Side chains at the interface of a minibinder and a Cellulomonas DUF2087 protein

The target was a DUF2087 domain-containing protein from Cellulomonas: MDASLAHVCPAEKFLEHGRLVRTPRRLDDRALVLEHLASRLLAPGEKAAETSLTERLAAVTDDPVRLRRDLVEAGLVGRRRDGSEYWRERPTGHDDEPGARPGPEDAWF

The starting design was a helical minibinder of 70 residues: NHRRDARELRRVGRRVIRVAARYSPEIEAKVRALLREYLETGASNPDFYPTFIRRMRRLERRIRAKIAAQ

Backbone model:
Amino acid sequence: MDASLAHVCPAEKFLEHGRLVRTPRRLDDRALVLEHLASRLLAPGEKAAETSLTERLAAVTDDPVRLRRDLVEAGLVGRRRDGSEYWRERPTGHDDEPGARPGPEDAWF
Amino acid sequence: NHRRDARELRRVGRRVIRVAARYSPEIEAKVRALLREYLETGASNPDFYPTFIRRMRRLERRIRAKIAAQ
Repeated sequence: MDASLAHVCPAEKFLEHGRLVRTPRRLDDRALVLEHLASRLLAPGEKAAETSLTERLAAVTDDPVRLRRDLVEAGLVGRRRDGSEYWRERPTGHDDEPGARPGPEDAWF
Repeated sequence: NHRRDARELRRVGRRVIRVAARYSPEIEAKVRALLREYLETGASNPDFYPTFIRRMRRLERRIRAKIAAQ
């Protein structure tokens, strides 16, 4: 464990123990934080129920509704009109990192 | 090029299906379903194709390792 995680990922300065604790003020920082969190919250190709996504959001923020809205408005997360399913709208550079949300195939073996 | 990526995903996916069939009918069926899901998602969101191709290749390596351990 030789590398500082803080200098590896710019989004980490807004996080403590994986939880969003500081609001980014710059648009670039906000985009970095949202991309980082999207990859931890939803796997590429996953369709998640609202209740599942809300539980995951609550683990990373005190305001799950706002973060979900921010992810949708940023074009990172999509949803059905009735709100029953959520999915990833685009990839991020974090999707292959160890902290990324695992796909269903990881449970097959 | 999205069309090229979609073709590559199909090609790799069909190869993984053939490999999975040598291991387990259950895993073969799961790979078929996953490929369908990846192709549907990619048709709507083509920027995902490279990620799906990488995930299919990783899955192939895992299945081949399971076969070799038999």

The site had two main parts. One was a surface of target loops and strand, comprising Pro44 to Glu46, Trp87 to Pro91, Asp95 and Asp96. The other lay at the target's C-terminus, where acidic Glu105 and Asp106 preceded aromatic Trp108 and Phe109. The binder's third helix spanned both parts, while its second helix and the end of its first met the C-terminal one.

Every structure and every verdict on binding here came from computation, not measurement. Each mutant carried one substitution in the binder and was compared with the working design, meaning the best design up to that point.

The first mutant changed Phe48 to Lys in helix 3. The phenylalanine ring had nestled among target Pro44, Arg88, Glu89, Arg90 and Pro91. My read on the prediction was a large loss in affinity. The mutant could not be placed reliably on the target, so its contacts were unknown. A flexible, charged chain was probably a poor replacement for a ring lying among prolines, especially with target arginines nearby.

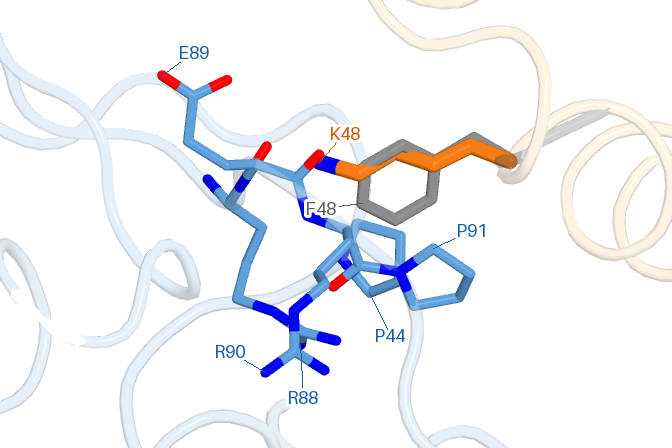
Phe48 to Lys, laid onto the earlier design's pose near target Pro44 and Arg88 to Pro91, with the old side chain gray, the new one orange and target residues blue. Dashes in these pictures mark polar contacts in a single prediction; the text follows the consensus of the predictions, so the two can differ.

Arg62 to Leu replaced a helix 3 residue that formed a salt bridge with target Asp106 and leaned on Phe109. The substitution was predicted to be a wash, and Arg62 stayed. Leucine kept the Phe109 contact without the bridge, while binder Leu59 lost touch with Phe109. The charge pair apparently contributed little, as is common for salt bridges exposed to water.

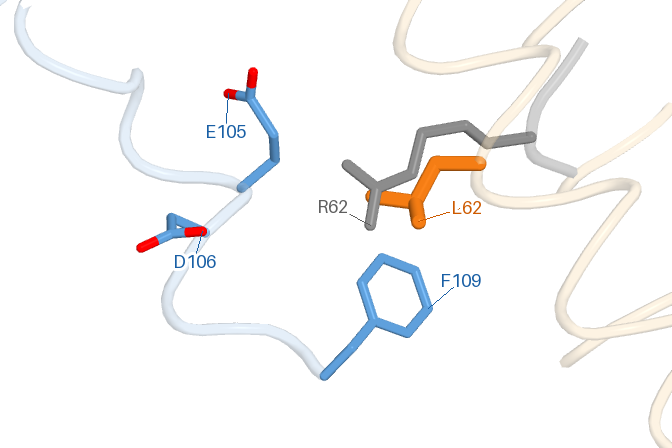
Arg62 to Leu, with target Glu105, Asp106 and Phe109.

Arg54 to Trp, also in helix 3, removed the salt-bridge partner of target Asp96. The mutant was predicted to bind far less tightly than the working design. Tryptophan lay against target Pro44, Pro91 and Asp95, and the binder shifted. Its Thr51 and Arg55 made new polar contacts, but its Val31, Asp47 and Phe48 parted from target Trp108, Pro91 and Pro44, respectively. The lost charge pair, the bulky ring or both may have been responsible.

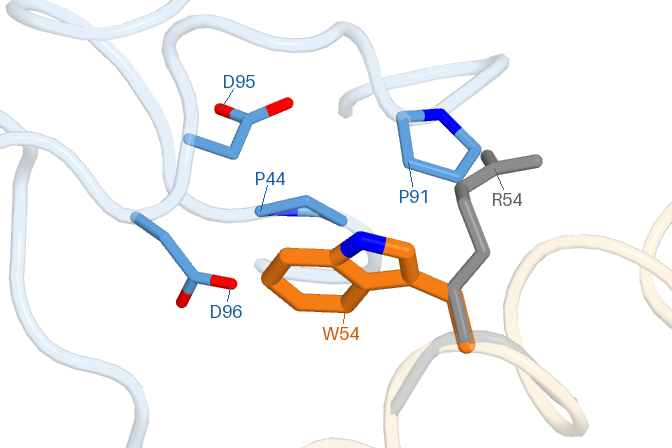
Arg54 to Trp, with the old binder laid onto the new pose beside target Pro44, Pro91, Asp95 and Asp96.

Glu37 to Gln altered a helix 2 residue that only grazed target Gly45. My read on the model was a probable gain in affinity, and Gln37 entered the working design. Glutamine formed a hydrogen bond to the backbone of Gly45. Its amide can donate a hydrogen bond, which a charged carboxylate cannot, and shedding a negative charge near target Glu46 may also have helped.

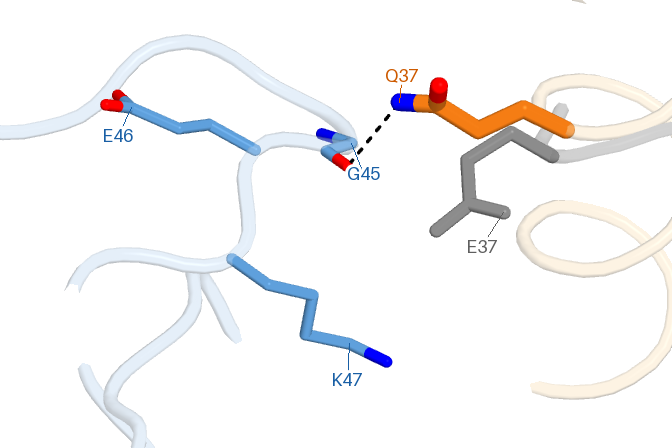
Glu37 to Gln, with target Gly45, Glu46 and Lys47.

Arg58 to Asp reversed a charge in helix 3, where the arginine had lightly brushed target Glu105 and Asp106. The computed result was a draw, so Arg58 remained. Aspartate had no lasting contact with the target, and the binder lost the contacts of its Ile27 with target Phe109 and its Leu34 with target Glu105. Position 58 seemed too peripheral for its charge to matter much.

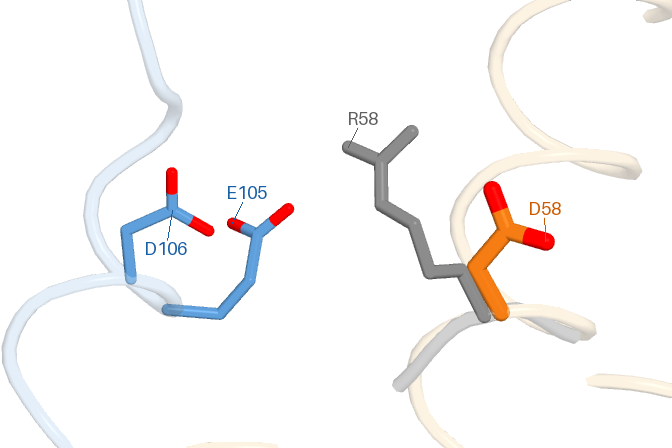
Arg58 to Asp, with target Glu105 and Asp106.

Asn45 to His fell in the binder loop before helix 3, where asparagine scarcely reached target Glu89. This complex was predicted to hold more tightly than the working design's, and His45 was carried forward alongside Gln37. Histidine rested against Glu89 and hydrogen-bonded to it, while binder Thr41 came into contact with target Gly45. The larger polar side chain probably closed a gap that asparagine had left open.

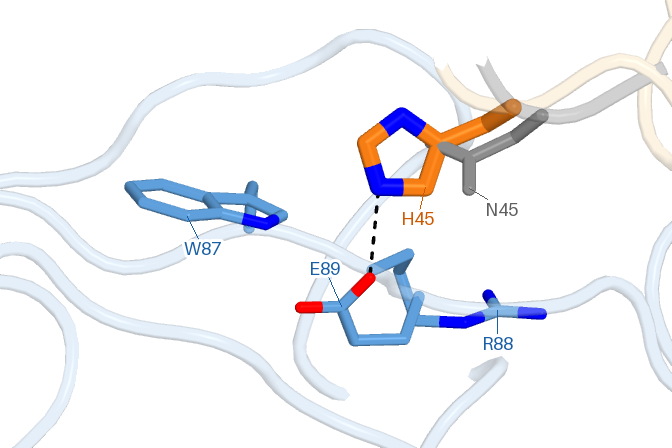
Asn45 to His, with target Trp87, Arg88 and Glu89.

Arg62 to Ile put a branched hydrocarbon in place of the arginine that met target Asp106 and Phe109. I read the prediction as no real difference, and the substitution was not kept. Isoleucine still touched Phe109, and binder Arg58 took over the bridge to Asp106. Binder Phe52 and Leu59 lost contact with target Gly45 and Phe109, respectively. Arg58 may have compensated, though leucine had been tolerated without such help.

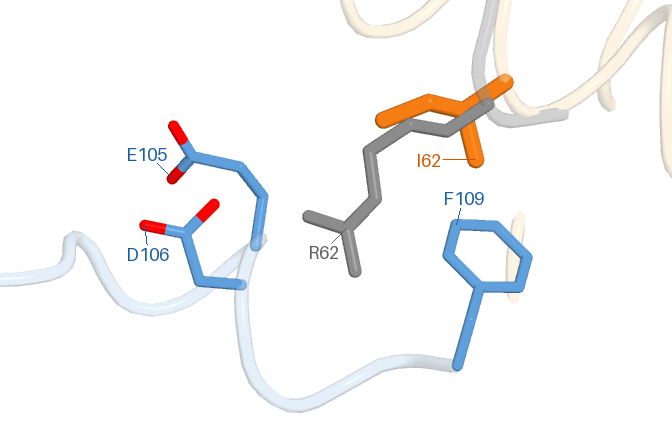
Arg62 to Ile, with target Glu105, Asp106 and Phe109.

Phe48 to Pro exchanged the ring that lay between target Pro44 and the stretch from Arg88 to Pro91. It was predicted to be a severe setback. Proline touched only Glu89, and the binder moved. Its Pro50 and Arg54 found target Pro91, but its Gln37 and Thr41 left target Gly45, and its Val31 left target Trp108. Proline likely could not fill the aromatic ring's space, and it may also have altered the start of helix 3.

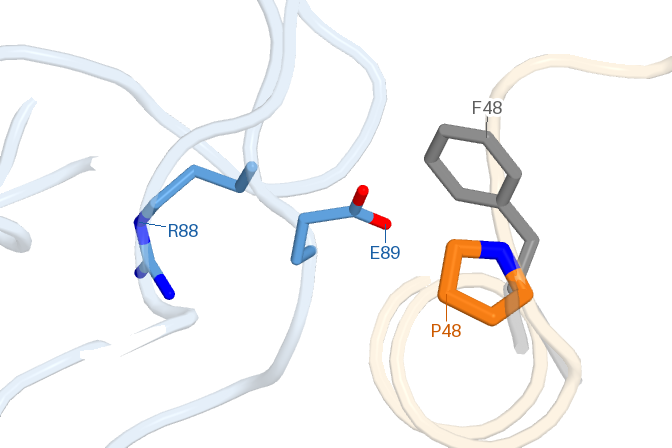
Phe48 to Pro, with the old binder laid onto the new pose beside target Arg88 and Glu89.

Asp47 to His changed the neighboring helix 3 residue, which sat against target Pro91. The mutant was expected to bind about as tightly as the working design, which kept Asp47. Histidine made the same contact, suggesting that Pro91 needed neither a particular charge nor a particular shape from this position.

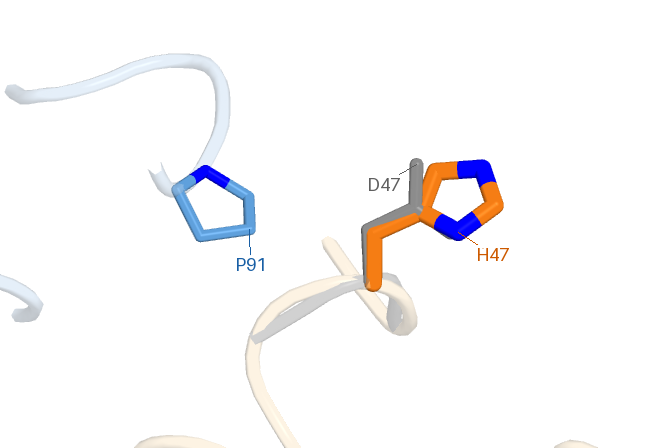
Asp47 to His, with target Pro91.

Phe48 to Gly removed the side chain that contacted target Pro44 and Arg88 to Pro91. My read on the computation was a large drop in affinity. Glycine only skimmed Pro91. Binder His45 gave up target Glu89 for Arg90 and Pro91, and binder Thr41 lost target Gly45, although Gln37 settled against it. As with lysine and proline, the simplest explanation was the loss of a broad nonpolar ring that fitted this surface.

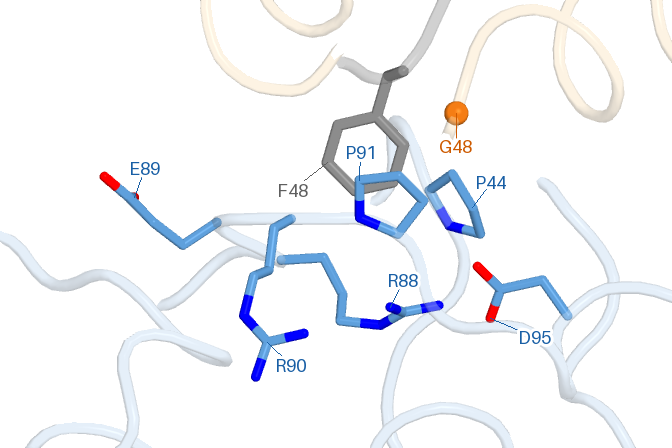
Phe48 to Gly, with target Pro44, Arg88 to Pro91 and Asp95.

Lys30 to Arg swapped basic residues in helix 2, where lysine lay along target Trp108. In the model this was likely a wash, and Lys30 was retained. Arginine lay along the same ring, presumably because either long side chain could cover it.

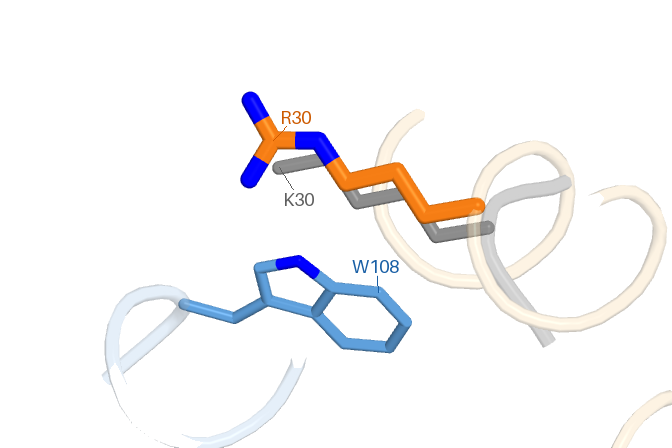
Lys30 to Arg, with target Trp108.

Ile27 to Tyr enlarged another helix 2 residue touching target Trp108. The predicted binding was about as tight as before, so Ile27 stayed. Tyrosine contacted Trp108 and Phe109 and hydrogen-bonded to the Trp108 backbone. Meanwhile binder Leu34 lost Trp108 and binder Phe52 lost target Gly45, so the gains and losses may have cancelled.

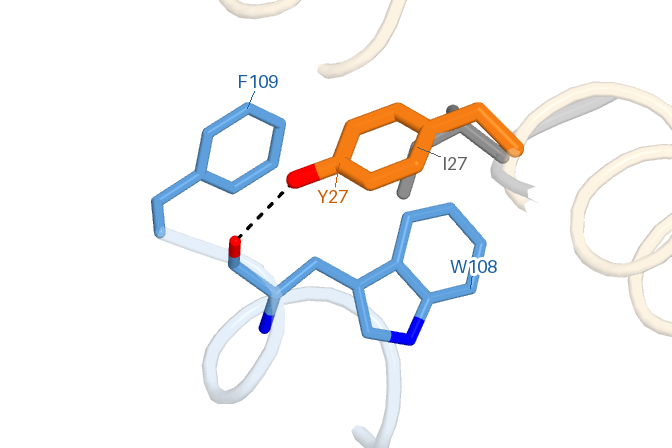
Ile27 to Tyr, with target Trp108 and Phe109.

Tyr38 to Phe took the hydroxyl from a helix 2 residue in marginal contact with target Glu105. I read the prediction as a gain in affinity, and Phe38 joined the working design. Phenylalanine's own contact remained marginal, but the binder's arginines rearranged. Arg55 traded its hydrogen bond to the target Asp95 backbone and its packing against Pro44 for a hydrogen bond to the Pro44 backbone and a salt bridge with Glu105. Arg62 gained a hydrogen bond to the Glu105 backbone, while binder Phe52 left target Gly45. The benefit was probably indirect, perhaps because removing the hydroxyl let Glu105 pair with Arg55.

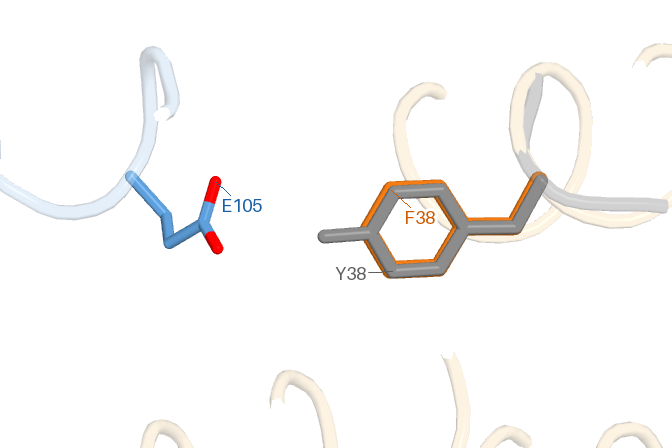
Tyr38 to Phe, with target Glu105.

Glu26 to Ala shortened a helix 2 residue that had no consistent contact with the target. The substitution was computed to be neutral and was not adopted. Alanine made no steady contact either, as suited a position outside the interface.

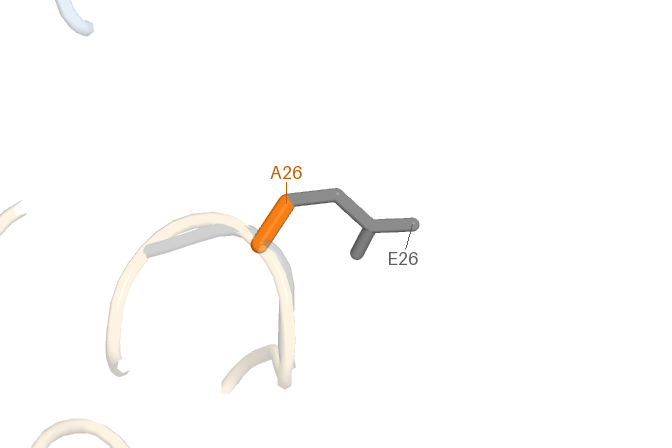
Glu26 to Ala, with no target residue near enough to be drawn.

Arg62 to Lys changed a residue that by now bonded to the target Glu105 backbone as well as meeting Asp106 and Phe109. The modelled complex held about as tightly as the working design's, and Arg62 remained. Lysine preserved the salt bridge and the Phe109 contact but not the hydrogen bond. Every residue tried here touched Phe109, which suggested that this packing might matter more than the polar contacts.

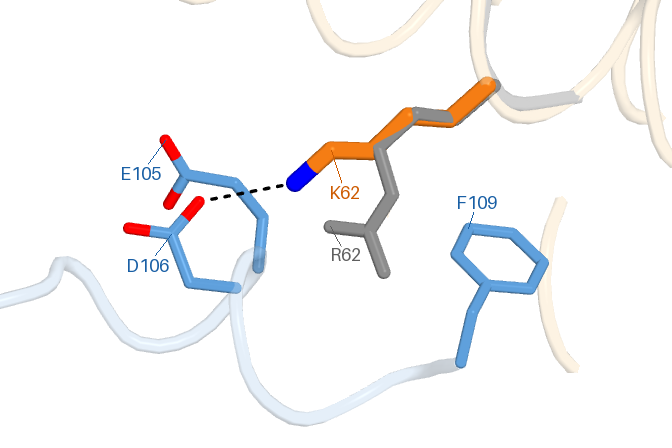
Arg62 to Lys, with target Glu105, Asp106 and Phe109.

Arg55 to Asn replaced the helix 3 residue linking the target's Pro44 backbone and Glu105. My read on the prediction was a loss in affinity, so Arg55 was kept. Asparagine hardly reached Glu105, although binder Phe52 and Leu59 regained target Gly45 and Phe109, respectively. A short, neutral side chain probably lacked both the reach and the charge to join the two parts of the site.

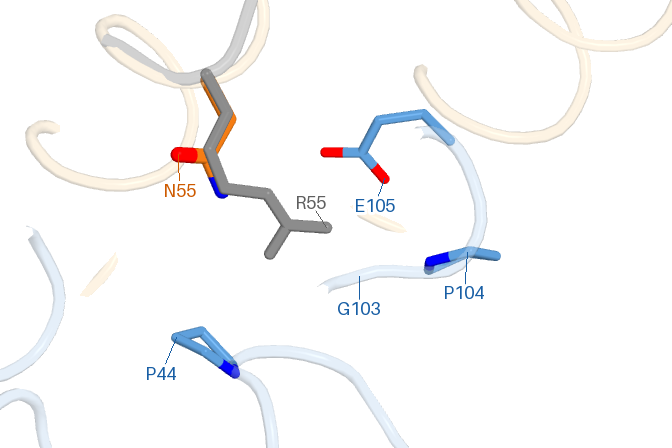
Arg55 to Asn, with target Pro44, Gly103, Pro104 and Glu105.

The best design overall combined Glu37 to Gln, Asn45 to His and Tyr38 to Phe. Its interface was modelled with confidence, and it was predicted to bind far better than the start.

Its sequence was: NHRRDARELRRVGRRVIRVAARYSPEIEAKVRALLRQFLETGASHPDFYPTFIRRMRRLERRIRAKIAAQ

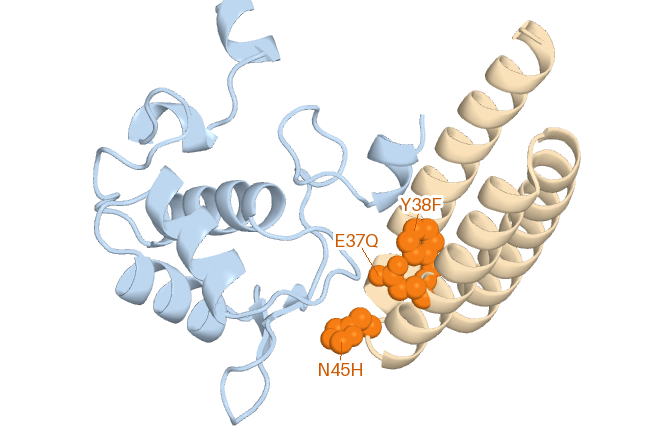
The whole final complex, with the target pale blue, the binder pale orange and the substituted Gln37, Phe38 and His45 side chains as orange spheres.

Against this target, the predictions favored a binder anchored by helix 3, with phenylalanine at 48 against target Pro44 and Arg88 to Pro91, arginine at 54 paired with target Asp96, and arginine at 55 reaching between target Pro44 and Glu105. Around that core they favored hydrogen-bonding side chains, glutamine at 37 for the target Gly45 backbone and histidine at 45 for target Glu89, along with phenylalanine over tyrosine at 38.

Target Trp108 and Phe109 were covered by binder Tyr23, Ile27, Val31, Leu34, Leu59 and Ile63 and by the long chains of Lys30, Arg62 and Lys66, though most of these were never varied. Binder positions 26, 27, 30, 47, 58 and 62 accepted the substitutions tried without a clear gain. What the predictions disfavored was lysine, proline or glycine in place of the ring at 48, a bulky tryptophan at 54 and, less severely, a short neutral side chain at 55.